Student: The target is a bacterial N-acetyltransferase domain-containing protein.

Target sequence: MLSDDLIYLRKLEATDLERAWVWINDPGVYLKIGSQVPVSKSAQLKWFERTDQSADKIILAICIKESDAHVGNVSLDSIENRHRTARLSIFVGDTEQRGKSIGSRAIRLLADYAFNFLNLNRVWCKATSGDHQIIHFYESLGFKIEGVMRQHEYIDGNYVDKMIFGLLKDELEQ

Starting binder: MSEAATGAVFIAASILQMGDVDEEELQFAKLVLQRAREEDPDSISADQLESYVRQSERRLAAQ

In silico complex, binder last:
Amino acid sequence: MLSDDLIYLRKLEATDLERAWVWINDPGVYLKIGSQVPVSKSAQLKWFERTDQSADKIILAICIKESDAHVGNVSLDSIENRHRTARLSIFVGDTEQRGKSIGSRAIRLLADYAFNFLNLNRVWCKATSGDHQIIHFYESLGFKIEGVMRQHEYIDGNYVDKMIFGLLKDELEQ
Amino acid sequence: MSEAATGAVFIAASILQMGDVDEEELQFAKLVLQRAREEDPDSISADQLESYVRQSERRLAAQ
């Protein structure tokens, strides 16, 4: 089990997806927008089964040690053993993005696993938004900016950049 | 944004990021995005989810 003094990473389980399904189907949530149709579990279950069987993907739940709270996911995908590369992705709640180091801890744990257990040489990621906080976040982990796709996406009424970051095995910072 | 909404957002984002998704998976994520925006129009994690929604729309439209 990959862990530090605050968090642990574990395999994502089908039951982890249930909270999203329960929330989206809560009448208190959807009646404000006039939605009338319950949403089935089919999409989550299909996705989970397909991902769980994939050889080039690893998805882990980020959990708080004290509470076992599931606060995000961190993953590798597009694992290419010939090139010793993978894409790293992380999704955490807004609280964890704003004020806690949960994201940096999770990336450090998974990158170390990628380099030292999976024998990869490089991980890379894309981030929406190019503000100083996102850049500082990845650079503090040792990532380097490899590109900016300016105004690549139109999100919530705004054009935003897409940043590309890369990390080589010897560049991971503590 | 509530912890339940935040959890739904990062689950939906993971669904879209990790693979070739079909229309049903995309529609689930779009609904999550819509409701998350109603709770918090400025959510950072909703911005991430929207990026994956738009990427998935382009991919499916190209098929």

Every structure and binding effect discussed here is predicted rather than measured.

As a first step, is the binder's Q17M+E39P variant worth pursuing?

Tutor: No, it is predicted to bind far worse. M17 keeps a backbone hydrogen bond to target R87 and adds packing on S89, while P39 loses a faint contact with target W23. Proline may disturb the binder's second helix, though either substitution could be responsible. The starting design remains the template, the one each step builds on.

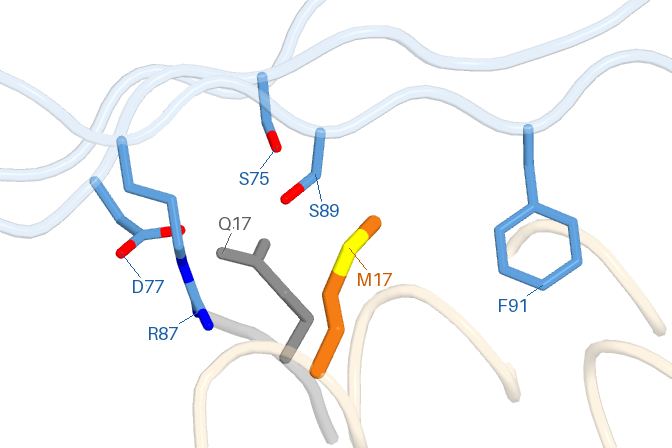
Q17M is shown with the old side chain gray, the new one orange, and target residues including R87 and S89 blue. Only one of the repeated predictions is pictured each time, with dashes for its possible hydrogen bonds; the text counts only contacts that most of the models share.

Student: Does E24A+Q48Y weaken binding?

Tutor: No, predicted binding looks unaffected, and the template stays. A24 gives up hydrogen bonds to target S40 and S42 and a salt bridge to K46. Y48 still rests on target F91 but loses the bond to Q97. Those polar contacts may be dispensable, or offset by new packing elsewhere.

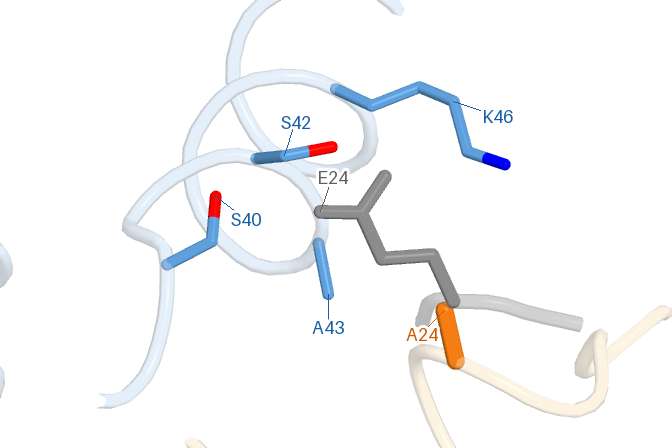
E24A is shown beside target S40, S42, A43 and K46.

Student: Would one expect S14H to bind less well than the template?

Tutor: Yes, weaker binding is expected. Serine lies against target W47 and hydrogen-bonds to N73. Histidine instead touches target I59, N73 and F91 and bonds to S75. Despite those additions, the site seems to suit a small polar residue.

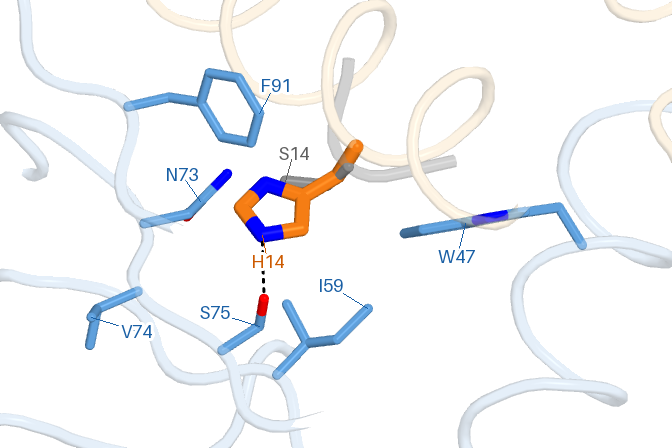
S14H is shown among target W47, I59, N73, S75 and F91.

Student: Does R35L+R54D give the target a stronger partner?

Tutor: Yes, a stronger one is predicted, and it becomes the template. In helix 2, L35 keeps arginine's contacts with target W23 and V29 and adds I24 and I33, a hydrophobic patch that plausibly suits leucine. D54 only grazes target I155, but its contribution cannot be separated.

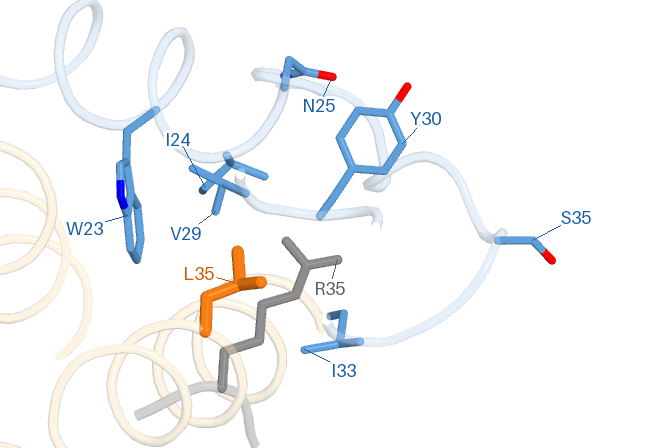
R35L is shown with target W23, I24, V29 and I33.

Student: How does Q17E+L35E look for binding?

Tutor: Poor; modelled binding deteriorates. E17 gains a salt bridge to target R87 and hydrogen bonds to S75 and S89, but approaches the negative D77. E35 pairs with target K32 and lets go of I24. Placing a charge on that hydrophobic patch may cost more than the salt bridges return.

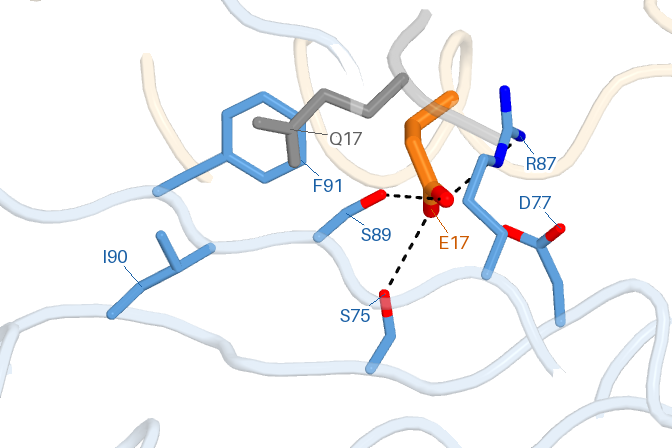
Q17E is shown near target S75, D77, R87 and S89.

Student: Is A5V+L35R worth pursuing?

Tutor: No, it is predicted to bind worse. V5 touches target W23 as alanine does. R35 trades target I24, V29 and I33 for Y30 and sits near the positive K32. Lost packing and repulsion could matter, but so could the valine.

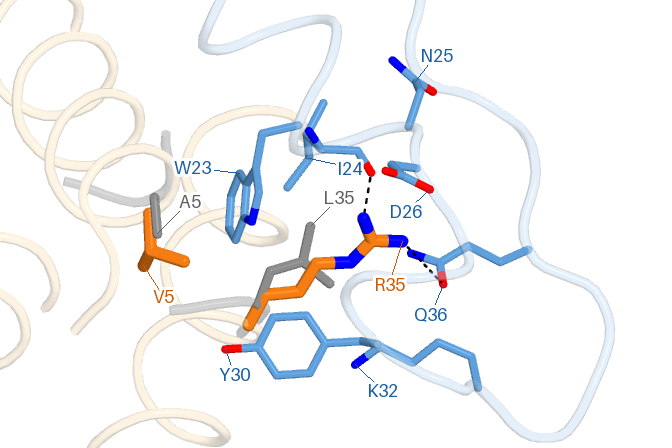
L35R and A5V are shown with target W23, I24, Y30 and K32.

Student: Does A5V+S45T weaken binding?

Tutor: Yes, severely, in the prediction. In helix 3, serine bonds to target D94 through both backbone and side chain, whereas T45 bonds only to that residue's backbone. V5 stays on target W23. Both new side chains branch close to the backbone and may fit poorly in tight helical sites.

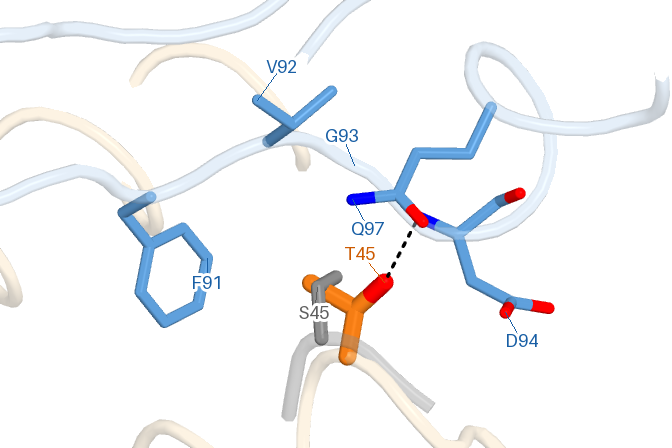
S45T is shown beside target F91, G93 and D94.

Student: Is the A4V+S45W variant expected to bind less well than the template?

Tutor: Yes, its predicted binding is much weaker. V4 keeps the contact with target W23. W45 spreads along target F91 to D94, but the hydrogen bonds from binder positions 43, 44 and 45 to D94 disappear. Extra bulk may be a poor replacement for that network.

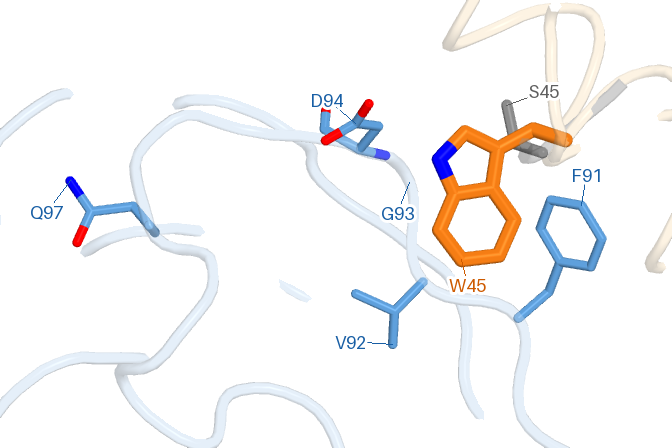
S45W is shown with target F91, V92, G93 and D94.

Student: Does L31R+I44F make a stronger partner than the template?

Tutor: No, a weaker one is predicted. R31 leaves target I24 for V39 and a bond to the backbone of V37. F44 loses isoleucine's backbone bond to target D94 and its packing on Q97. Either loss could explain the decline.

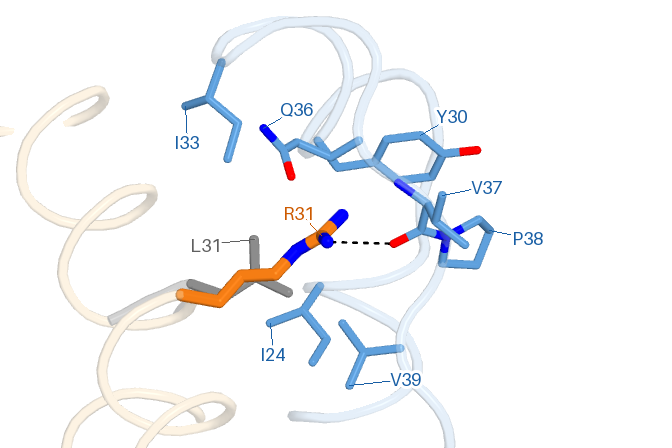
L31R is shown near target I24, V37 and V39.

Student: How does V32I+Q55V look?

Tutor: Unremarkable, with computed binding about the same, so the template stays. I32 sits more firmly on target W23 and I24. V55 keeps touching target E153 and swaps a hydrogen bond to K162 for contact with I155. Gains and losses may cancel.

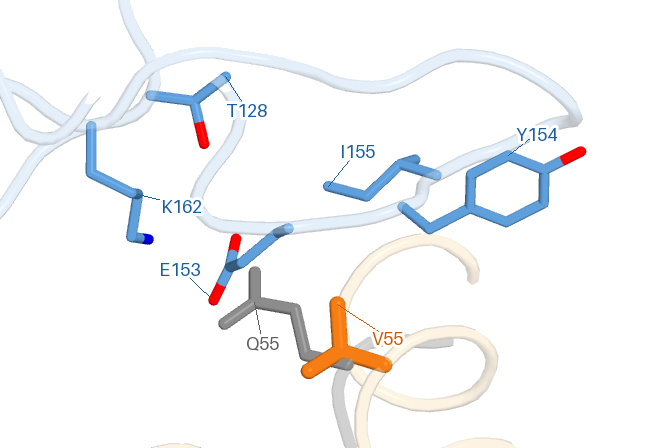
Q55V is shown beside target E153, I155 and K162.

Student: Is F10I+E25R worth pursuing?

Tutor: Yes, it is predicted to bind better, and both substitutions enter the template. In helix 1, I10 covers much the same surface as phenylalanine, including target H70 to G72, F91 and G93, and now packs against N73. R25 reaches target W47, but replaces a salt bridge to R50 with a nearby like charge. The contacts do not readily explain the gain.

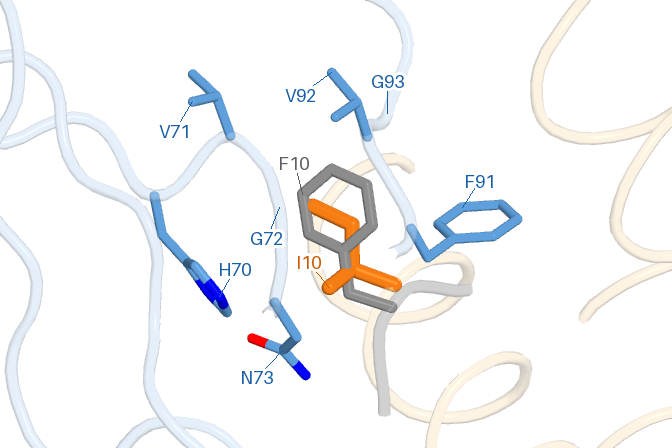
F10I is shown with target H70, V71, G72, N73 and F91.

Student: Does R25Y+L35R weaken binding?

Tutor: No, predicted binding looks unaffected, and the template is kept. Y25 moves from target W47 to Q44 and removes the like charge near R50. R35 loses target V29 and I33 but gains Y30 and a bond to the backbone of I24. Leucine at 35 thus appears replaceable here, perhaps because tyrosine compensates.

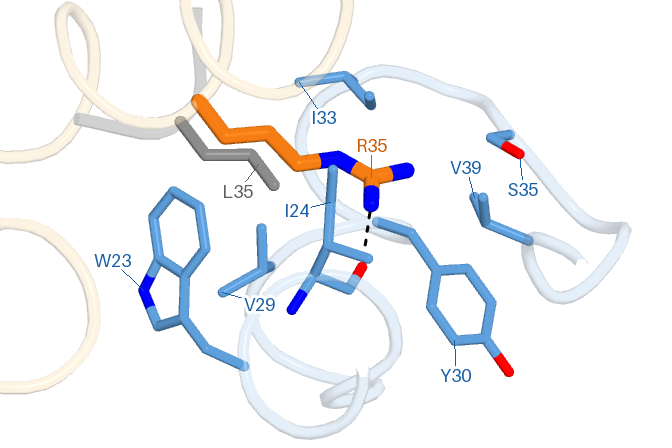
L35R is shown among target W23, I24, V29, Y30 and I33.

Student: Would one expect A5F+F28N to bind less well?

Tutor: Yes, far weaker binding is expected. In helix 2, F28 lies against target I24, V39 and Q44; asparagine retains only V39 and bonds to the backbone of S40. F5 adds bulk at target W23 without finding another partner. Lost aromatic packing, crowding or both may be responsible.

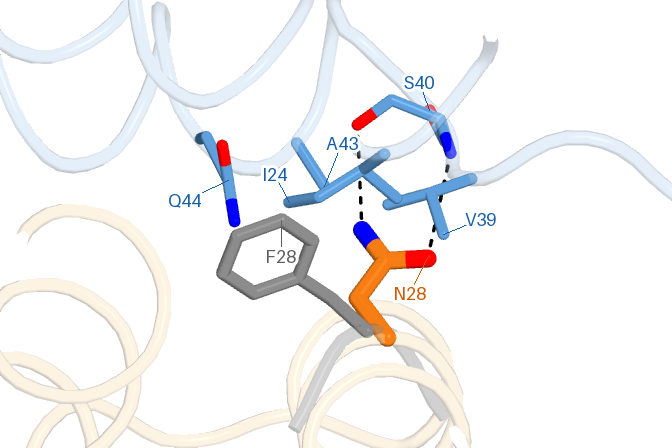
F28N is shown near target I24, V39, S40 and Q44.

Student: Does A13R+F28L give the target a stronger partner?

Tutor: No, a far weaker one is predicted, and its placement is too uncertain to describe new contacts. In the template, A13 sits on target F91, where a long charged residue may not fit. Leucine might also fill the space of binder F28 poorly.

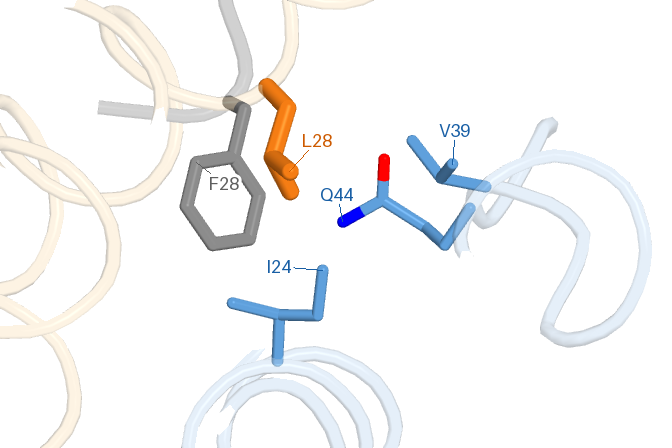
F28L is shown with target I24, V39 and Q44.

Student: How does Q17D look for binding?

Tutor: Promising: predicted binding improves, and D17 joins the template. It keeps the backbone bond to target R87, adds a salt bridge there, and bonds to S89 instead of the backbone of I90. That pairing seems to outweigh repulsion from target D77. Glutamate makes the same bridge, so its poorer result may reflect its length or the accompanying L35E.

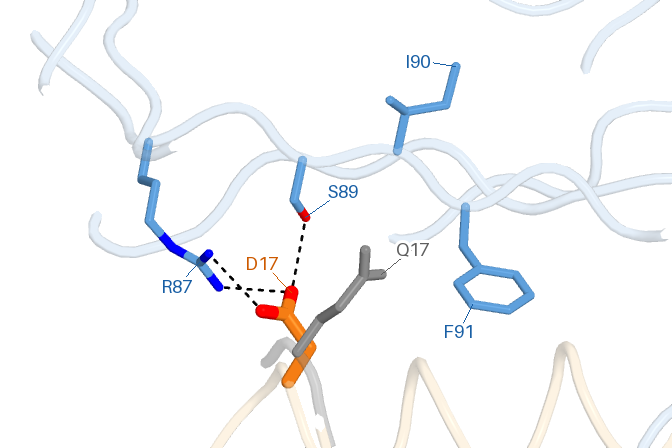
Q17D is shown beside target R87, S89, I90 and F91.

Student: Is S43F worth pursuing?

Tutor: No, it is predicted to bind worse. This loop serine hydrogen-bonds to target D94, while phenylalanine merely leans on it. As a lone substitution, it suggests that the carboxylate prefers a polar partner.

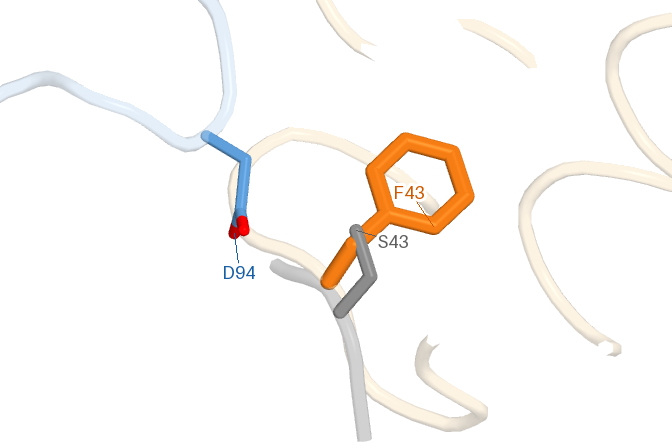
S43F is shown next to target D94.

Student: Does T6I+A8V weaken binding?

Tutor: Yes, the computed loss is large. I6 keeps target G93 and adds D94, while V8 retains alanine's contacts with target A20 and W23. The larger side chains may nudge helix 1, since binder I11, I15 and M18 all lose contacts.

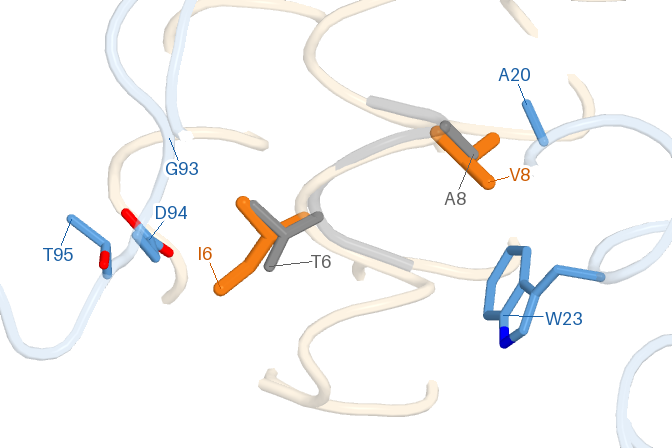
T6I and A8V are shown with target A20, W23, G93 and D94.

Student: Is the A5E+L31Q variant expected to bind less well?

Tutor: Yes, it is predicted to bind much more weakly. E5 puts a charge against target W23 where alanine offers a methyl group. Q31 keeps target I24 and V39 but loses V37. Both bring polar groups onto nonpolar surfaces, which is probably costly.

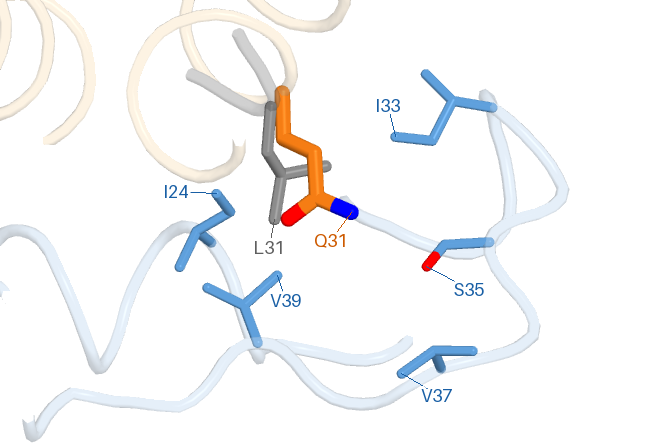
L31Q is shown near target I24, V37 and V39.

Student: Does T6S+Q34F make a stronger partner?

Tutor: No, a weaker one is predicted. Without threonine's methyl group, S6 only brushes target G93. F34 touches target I33 just as glutamine does, and binder L31 loses target V37. Looser packing is a plausible cause.

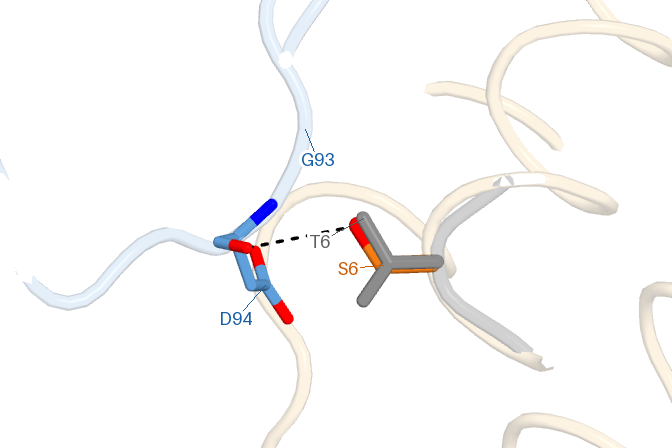
T6S is shown beside target G93 and D94.

Student: Which design comes out best overall?

Tutor: The one carrying F10I+Q17D+E25R+R35L+R54D. It is predicted to bind far better than the start, with a confidently modelled interface.

Final binder: MSEAATGAVIIAASILDMGDVDEERLQFAKLVLQLAREEDPDSISADQLESYVDQSERRLAAQ

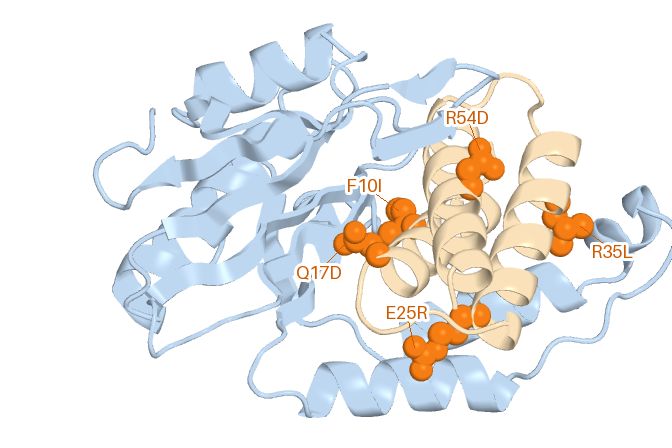
The whole final complex is shown with the target pale blue, the binder pale orange, and side chains that differ from the start as orange spheres.

Student: What does this target want from a binder?

Tutor: The predictions favor compact residues along helix 1: alanines at 4, 5 and 8 against target W23, threonine at 6 on target G93, and alanine at 13 on target F91. They also favor hydrophobic binder residues I10, near target H70 to N73, and F28, L31 and L35, around target I24. These preferences come from paired substitutions, so individual contributions are uncertain, as are those of binder R25 and D54.

The clearest evidence is for short polar side chains: serine at 14 for target N73, aspartate at 17 for target R87 and S89, and serine at 43 for target D94, probably helped by binder S45. The predictions generally discourage enlarging the small residues, putting polar groups on the hydrophobic patches, or trading those serines' hydrogen bonds for aromatic bulk.